The target was a bacterial hydrogenase maturation protease.

Target sequence: METWQLELTAQGYLHLPAALAQRYFPTDLLVVLPQADEIWLVPLRGPAAGGLLLKQRNARGDRSVLIWEALPPATPPGYRSAVWDATNGVLRMSLQPVAEETV

Starting nanobody, numbered sequentially along the chain: QVQLVESGGGLVQPGGSLRLSCAASGFTFSEYFMTWVRQAPGKGPEWIATIFPDDPTLYADSTKGRFTISRDNAKNTLYLQMTSLKPEDTALYYCARSNGTFIRPFGFSYRGPGTQVTVSS

Predicted structure:
């Protein structure tokens, strides 16, 4: 099972690795769906009646999008795991933070 | 003047089926994604299903396989076919048109007054 790690910033920006964005969000358009203890990122085919735009954040092609309005209050920053749900065609991100490891 | 009016609710026994309708007016229905949301007494609103303009559908895990969202663009009507109904499906059911950026079971959106579904023996 392919798992991705996404960084959520303190300001509510979600960072998507370039490879993830290129594979599953080729139009750079998506809708955000809060669902229980997850956030679903739903890719859009084109600029129909809405959607958020992924913005390039660095030369590698990593993407950023502001999702703070979809987050529960006091959601801490940090990394979250996400899995592509091929049945629904969406990226499902857990709201549970990934614990930071130190060496 | 966006208007959404739900109908088709009622009292049904566990295991039964029910079809909800939502009559839409005041906007270009075929261009928007449409959503069913429910709210049980004492609970927050719960997302059920969404249908997109090119007809992909998404379902909440709790209703997947039992409920089917569909629409008829010629009639400006959204549908929810419910089967295998359980007492926990008892709620006020709303159709909603979101303003595009987030699919929300709560917060700002255009929605109707709702139709009551009661599942009881």
């Amino acid at each position: 099972m392919e798992t991705w790690q996404l960084e959520l910033t303190a300001q509510g920006y979600l960072h998507l690795p370039a490879a993830l964005a290129q594979r599953y969000f080729p139009t750079d358009l998506l809708v955000v769906l809060p669902q229980a203890d997850e956030i679903w990122l739903v890719p859009l085919r084109g600029p129909a009646a809405g959607g958020l735009l992924l913005k390039q954040r660095n030369a590698r092609g990593d993407r950023s999008v502001l999702i703070w309005e979809a987050l529960p209050p006091a959601t801490p920053p940090g990394y979250r795991s996400a899995v592509w749900d091929a049945t629904n065609g969406v990226l499902r991100m857990s709201l549970q933070p990934v614990a930071e490891e130190t060496v | 003047q966006v208007q959404l009016v739900e109908s088709g609710g009622g009292l049904v026994q566990p295991g039964g089926s029910l079809r909800l309708s939502c009559a839409a007016s005041g906007f270009t229905f075929s261009e928007y994604f449409m959503t069913w949301v429910r709210q049980a007494p004492g609970k927050g609103p719960e997302w059920i299903a969404t249908i997109f303009p090119d007809d992909p559908t998404l379902y909440a895990d709790s209703t997947k396989g039992r409920f089917t969202i569909s629409r008829d663009n010629a009639k400006n009507t959204l549908y929810l076919q419910m089967t295998s109904l359980k007492p926990e499906d008892t709620a006020l059911y709303y159709c909603a048109r979101s303003n595009g950026t987030f699919i929300r079971p709560f917060g700002f959106s255009y929605r109707g007054p709702g139709t009551q579904v009661t599942v009881s023996s």

All structures and outcomes described here were computed, so each verdict reflects a predicted interface and not a measured affinity.

The first round placed proline in place of Glu31 in the binder's CDR1 and asparagine in place of Phe52 in CDR2. Predicted binding was reduced, and the starting design remained the baseline. Phe52 had rested against target Val42 and Leu44, whereas the smaller, polar asparagine found no lasting partner. Pro31 gained a backbone hydrogen bond to target Ala49, but the binder shifted and the backbone bonds of CDR3 were rearranged. Loss of hydrophobic contact was a plausible cause, although the two mutations were not separated.

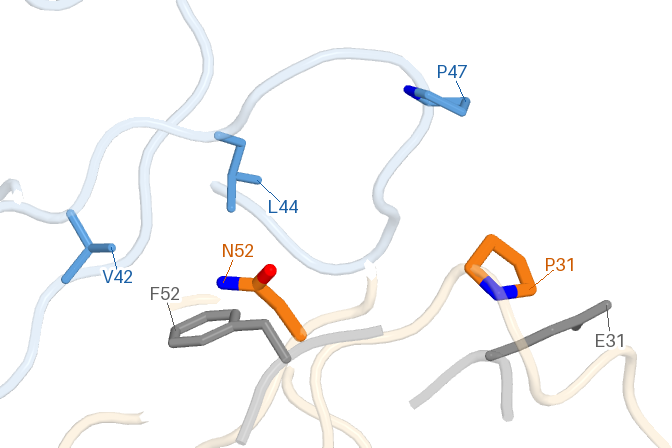
Asparagine in place of Phe52 and proline in place of Glu31, with old side chains gray, new ones orange, and target Val42, Leu44 and Pro47 blue. Only one of the repeated predictions is pictured each time, with dashes for its possible hydrogen bonds; some don't hold up in repeat predictions, and the text doesn't count them.

Round two tested leucine in place of Phe52 alone, which the calculation strongly disfavored. The variant could not be placed reliably on the target, so its contacts were unknown. Because leucine is also hydrophobic, the result suggested that target Val42 and Leu44 needed the broader surface of an aromatic ring.

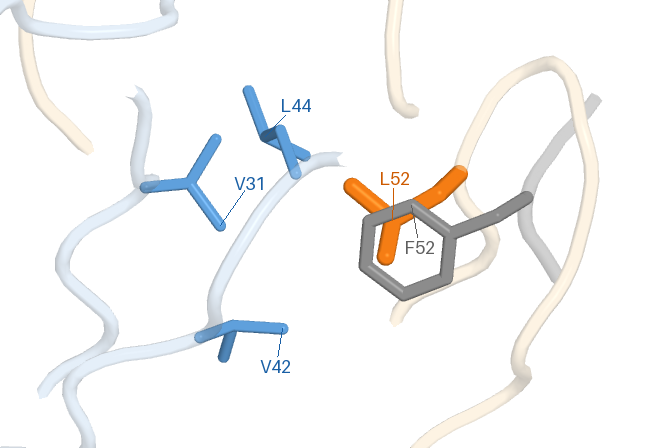
Leucine in place of Phe52, beside target Val31, Val42 and Leu44.

In round three, phenylalanine in place of Leu58 in CDR2 reduced predicted binding. The leucine had lain against target Val42, Asn88 and Val90, while the variant gave no dependable model of the complex. The ring may have been too bulky or rigid for this site.

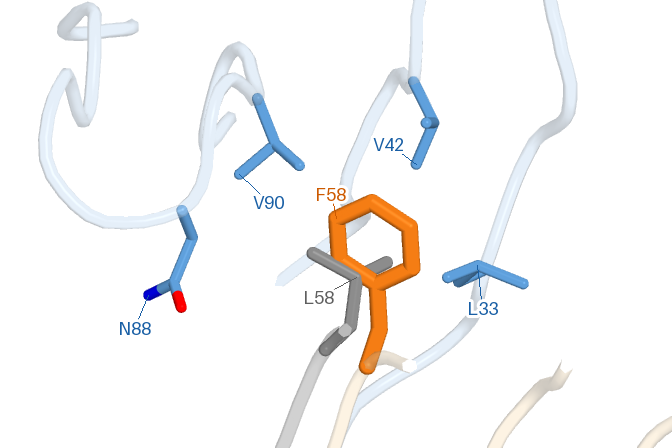
Phenylalanine in place of Leu58, with target Leu33, Val42, Asn88 and Val90.

Round four combined threonine in place of Leu58 with alanine in place of Pro105 in CDR3. Predicted binding fell sharply, and the binding orientation was again uncertain. Threonine would offer less nonpolar surface to target Val42 and Val90. Pro105 had made no persistent contact, but its ring might have constrained the loop, so either mutation could have been responsible.

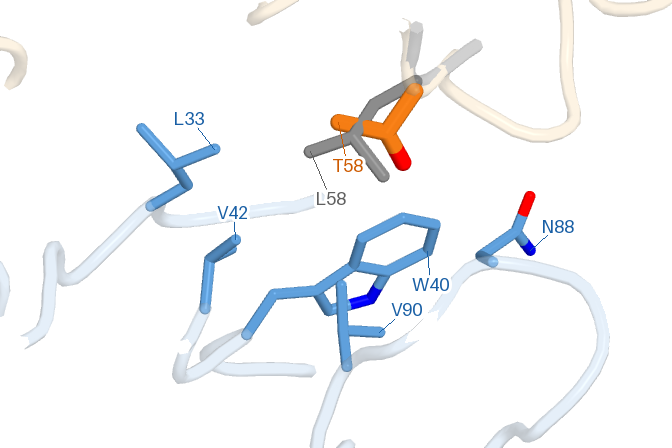
Threonine in place of Leu58, with target Leu33, Trp40, Val42, Asn88 and Val90.

Round five introduced tryptophan in place of Asp54 in CDR2 and leucine in place of Gly100 in CDR3. The calculation disfavored the pair. Asp54 had only grazed target Arg45, and the tryptophan settled against target Ala48. Leu100 touched target Gly50 but lacked the glycine's backbone hydrogen bond to target Gly51. Binder Thr101 also lost its backbone bond to target Val32, and binder Phe102 parted from target Leu52 and Ala70. The new contacts apparently did not compensate for this loosening of CDR3.

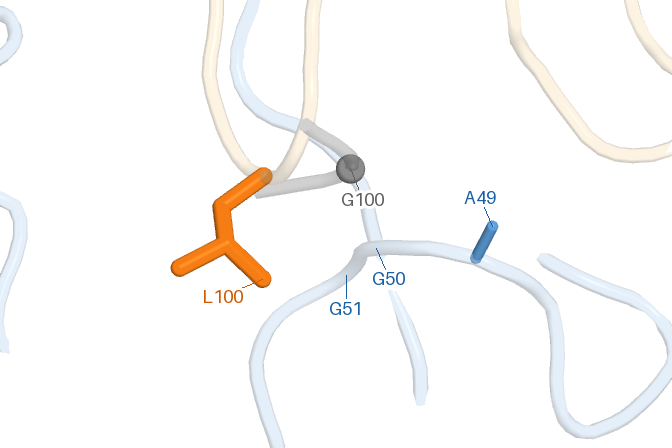
Leucine in place of Gly100, next to target Ala49, Gly50 and Gly51.

Round six introduced arginine in place of Pro56 in CDR2 and arginine in place of Thr101 in CDR3. Predicted binding was improved, and both mutations entered the baseline. Pro56 had lacked a stable partner, whereas Arg56 formed hydrogen bonds to the backbone of target Pro43, Asn88 and Gly89. Arginine's long side chain ends in a group rich in hydrogen bond donors, well suited to exposed carbonyl oxygens. Arg101 kept the threonine's backbone bond to target Val32 and its contact with target Leu52. The contacts pointed toward position 56, but neither mutation was tested alone.

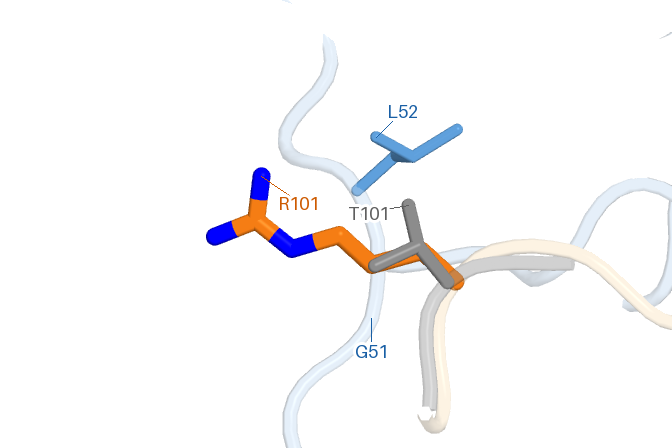
Arginine in place of Thr101, with target Gly51 and Leu52.

With tyrosine in place of Phe102 in CDR3, round seven gave reduced predicted binding relative to the new baseline. The phenylalanine had sat among target Val32, Leu52, Ile67, Glu69 and Ala70. Tyrosine added a hydrogen bond to the backbone of target Leu66 but lost the Ile67 contact, and binder Arg101 lost its backbone bond to target Val32. Accommodating the hydroxyl may have displaced the adjoining main chain in this design.

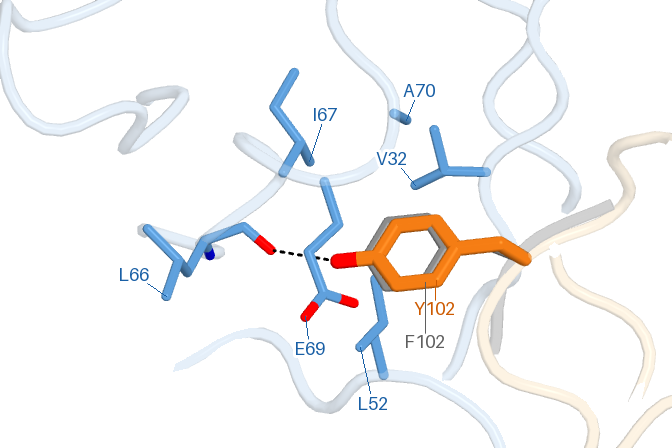
Tyrosine in place of Phe102, among target Val32, Leu52, Leu66, Ile67, Glu69 and Ala70.

Round eight put arginine in place of Gly100, and the calculation disfavored it. The backbone hydrogen bond to target Gly51 gave way to glancing contacts along the target loop from Ala48 to Gly51, while binder Phe102 lost touch with target Ile67. The long, charged side chain seemed to find nothing on this loop of small residues that could replace the bond.

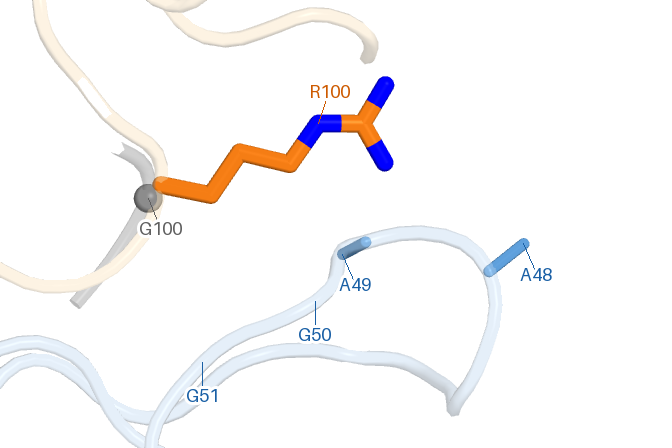
Arginine in place of Gly100, alongside target Ala48, Ala49, Gly50 and Gly51.

Round nine paired tyrosine in place of Phe52 with leucine in place of Arg104 in CDR3. Predicted binding was reduced. Tyr52 still covered target Val42 and Leu44, and binder Arg101 gained contact with target Gly51. Leu104 kept the contact with target Pro34 and reached target Ala70, but could not reproduce the arginine's hydrogen bond to the backbone of target Glu69. The cost might have come from that missing bond or from placing a hydroxyl near a hydrophobic patch.

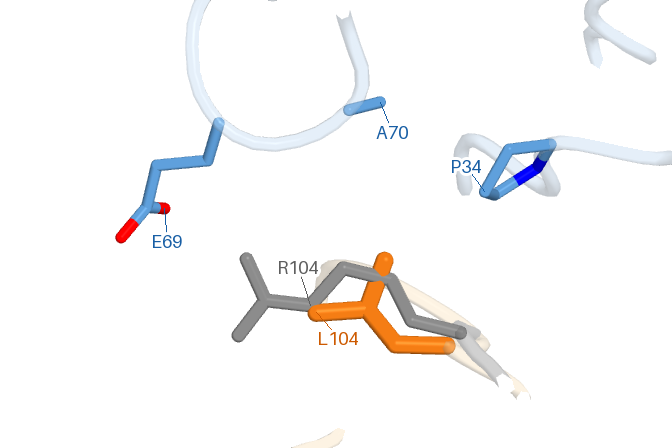
Leucine in place of Arg104, with target Pro34, Glu69 and Ala70.

In round ten, isoleucine in place of Leu58 was favored by the calculation and joined Arg56 and Arg101 in the baseline. Isoleucine retained the contacts with target Val42 and Asn88 but not Val90, and neighboring binder Tyr59 gained a hydrogen bond from its backbone to target Asn88. Elsewhere, binder Lys64 came near the similarly charged target Arg92, and binder Phe102 left target Ile67. Isoleucine keeps leucine's size and nonpolar character while branching closer to the main chain, which may have positioned this segment for the new bond.

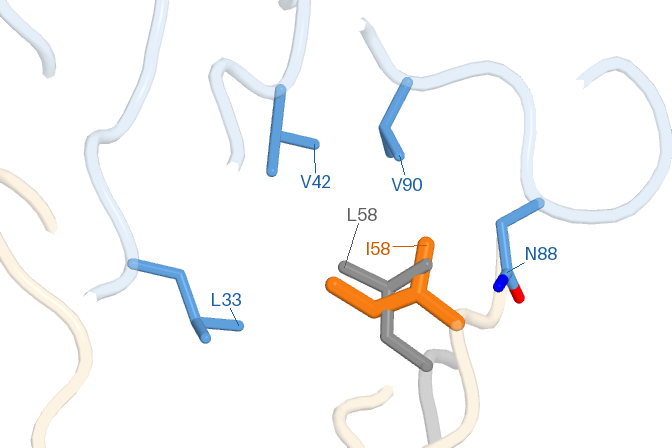
Isoleucine in place of Leu58, with target Leu33, Val42, Asn88 and Val90.

Round eleven repeated tyrosine in place of Phe102, now on the Ile58 baseline, and predicted binding was essentially unchanged. Both rings contacted target Val32, Leu52, Glu69 and Ala70. In contrast to round seven, the backbone bond between binder Arg101 and target Val32 survived, and there was no contact with target Ile67 to lose. These differences may explain why the same mutation was tolerated here, although it was not retained.

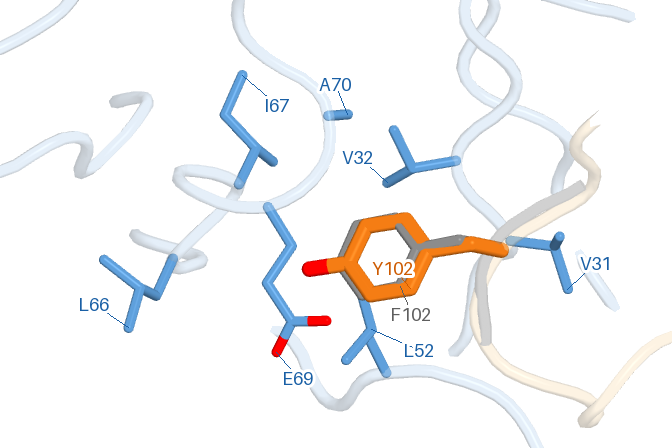
Tyrosine in place of Phe102, with target residues including Val32, Leu52, Glu69 and Ala70.

Round twelve combined tyrosine in place of Phe102 with phenylalanine in place of Gly107, also in CDR3. The calculation showed no clear preference, and the baseline stood. Tyr102 kept the ring contacts and formed a hydrogen bond to the backbone of target Leu66, while binder Pro53 gained contact with target Ala49. Position 107 had no consistent partner before or after. The added hydrogen bond may only have repaid the cost of removing the hydroxyl from water.

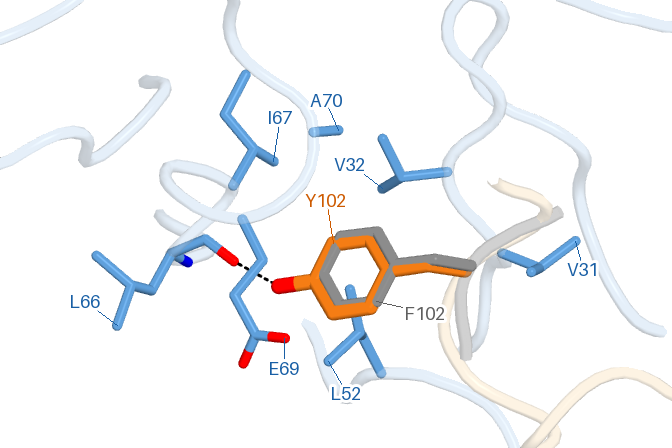
Tyrosine in place of Phe102, near target residues including Val32, Leu52, Leu66 and Glu69.

Glutamate in place of Gly100, in round thirteen, left predicted binding about the same and was not carried forward. Glu100 preserved the backbone bond to target Gly51 and added contact with target Ala49. Binder Arg56 came against target Arg45, while binder Arg104 lost its bond to the backbone of target Glu69. Glycine therefore appeared replaceable when the Gly51 bond was maintained, as it had not been with leucine or arginine.

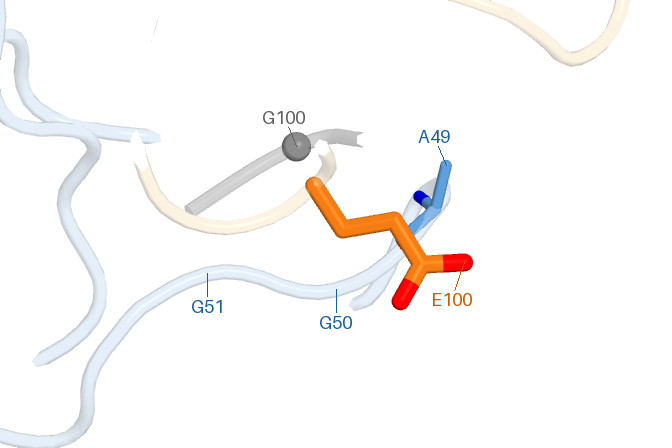
Glutamate in place of Gly100, next to target Ala49, Gly50 and Gly51.

Round fourteen examined phenylalanine in place of Gly107 by itself. Predicted binding was effectively unchanged, so the baseline was kept. Neither residue engaged the target in a sustained way, and the added hydrophobic surface presumably had nothing there to bury itself against.

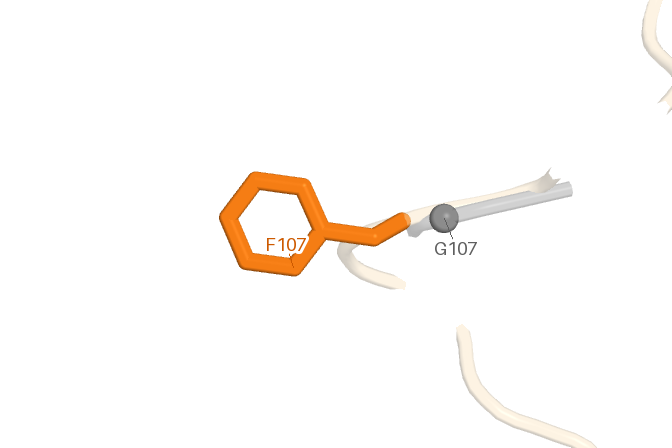
Phenylalanine in place of Gly107, with no target residue near enough to be drawn.

In round fifteen, tryptophan in place of Phe102 greatly reduced predicted binding. The indole still met target Val32, Leu52 and Glu69 but no longer Ala70, and the backbone bond from binder Arg101 to target Val32 disappeared. The fused rings were probably too large to fit without pushing the adjacent main chain away from the target strand.

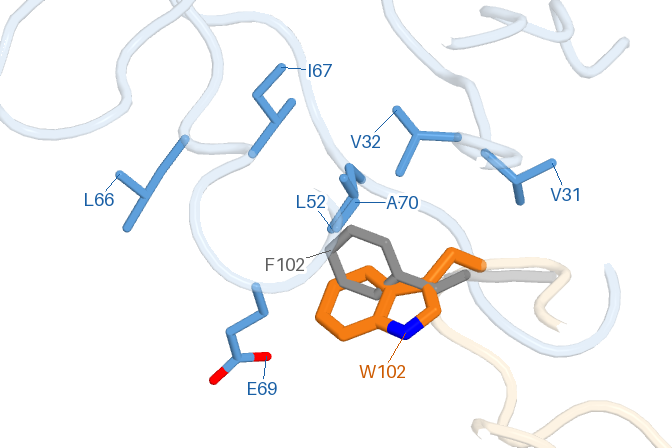
Tryptophan in place of Phe102, among target residues including Val32, Leu52, Glu69 and Ala70.

Round sixteen brought valine in place of Arg101 and alanine in place of Phe102, a combination strongly disfavored by the calculation. Position 101 left target Val32, Gly51 and Leu52 for target Pro34 and Ala70. Ala102 took over the backbone bond to Val32 and touched target Leu33, giving up the packing that the ring had supplied. CDR1 gained contacts with target Ala49 and Gly50, but binder Phe33 lost target Leu44, and binder Ile58 and Tyr59 lost target Asn88. Without its aromatic anchor CDR3 may have slipped out of register, though the valine could also have contributed.

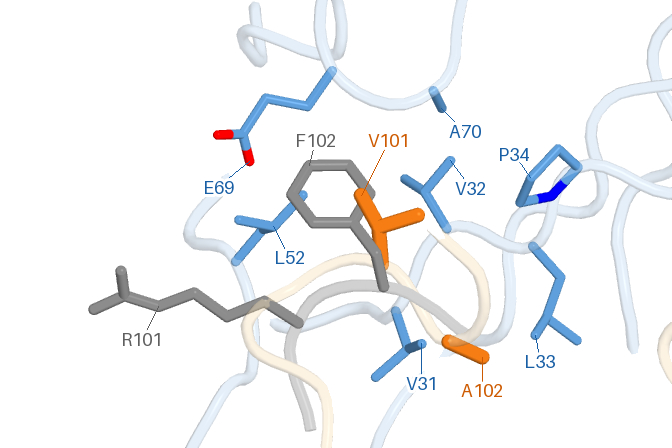
Valine in place of Arg101 and alanine in place of Phe102, with target residues including Val32, Leu33, Pro34 and Ala70.

Round seventeen tested tryptophan in place of Phe102 together with lysine in place of Arg104. Predicted binding dropped far below the baseline. Neither new residue held a stable contact, so the ring packing was lost along with the arginine's links to target Pro34 and Glu69. Binder Arg101 again lost its backbone bond to target Val32. Since tryptophan alone had been strongly disfavored, the effect of lysine could not be judged.

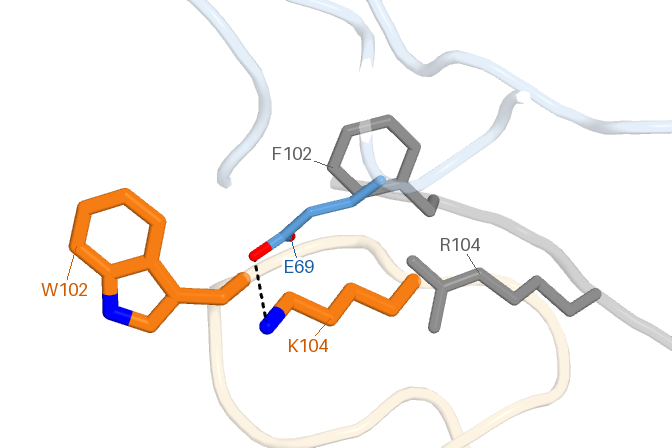
Tryptophan in place of Phe102 and lysine in place of Arg104, with target Glu69 and the old binder superposed on the new pose.

The best design overall came from round ten and carried arginine in place of Pro56, isoleucine in place of Leu58 and arginine in place of Thr101. Its predicted binding was greatly improved over the starting design, and its interface was modelled with confidence.

Final sequence: QVQLVESGGGLVQPGGSLRLSCAASGFTFSEYFMTWVRQAPGKGPEWIATIFPDDRTIYADSTKGRFTISRDNAKNTLYLQMTSLKPEDTALYYCARSNGRFIRPFGFSYRGPGTQVTVSS

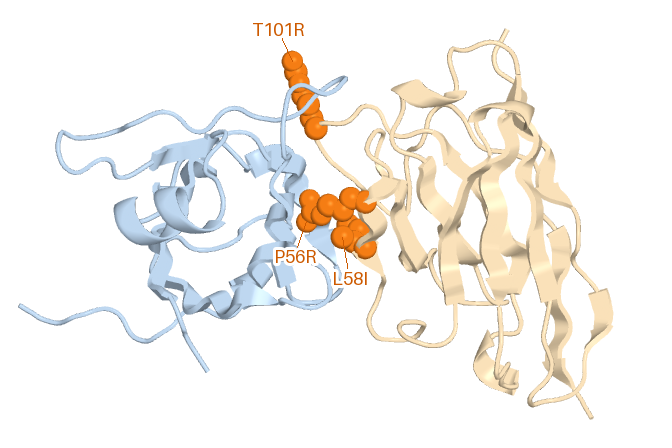
The whole final complex, with the target pale blue, the binder pale orange and the side chains that differ from the start as orange spheres.

Taken together, the predictions favored a binder whose CDR3 main chain paired with the target, through Gly100 to target Gly51 and through Arg101 and Ile103 to target Val32. Every variant that lost the bond at position 101 was disfavored. Binder position 102 suited phenylalanine, with tyrosine at best equivalent, and arginine at 104 supplied a hydrogen bond to the backbone of target Glu69.

In CDR2, the calculation favored phenylalanine at 52 over target Val42 and Leu44, and a medium-sized aliphatic residue at 58, preferably isoleucine. Arginine at 56, favored together with arginine at 101, reached the target backbone. Several unmutated binder residues completed the interface: Phe33 against target Val31 and Leu44, framework Trp47 against target Leu33, Gln35 and Trp40, and Asp61 and Lys64 in salt bridges with target Arg92 and Asp85, respectively.

The predictions argued against removing the ring at binder position 52, placing phenylalanine at 58, putting arginine at 100 or enlarging 102 to tryptophan. Threonine at 58, alanine at 102 and replacements of Arg104 were also disfavored, though tested only in pairs. Added bulk at 107 brought no predicted benefit.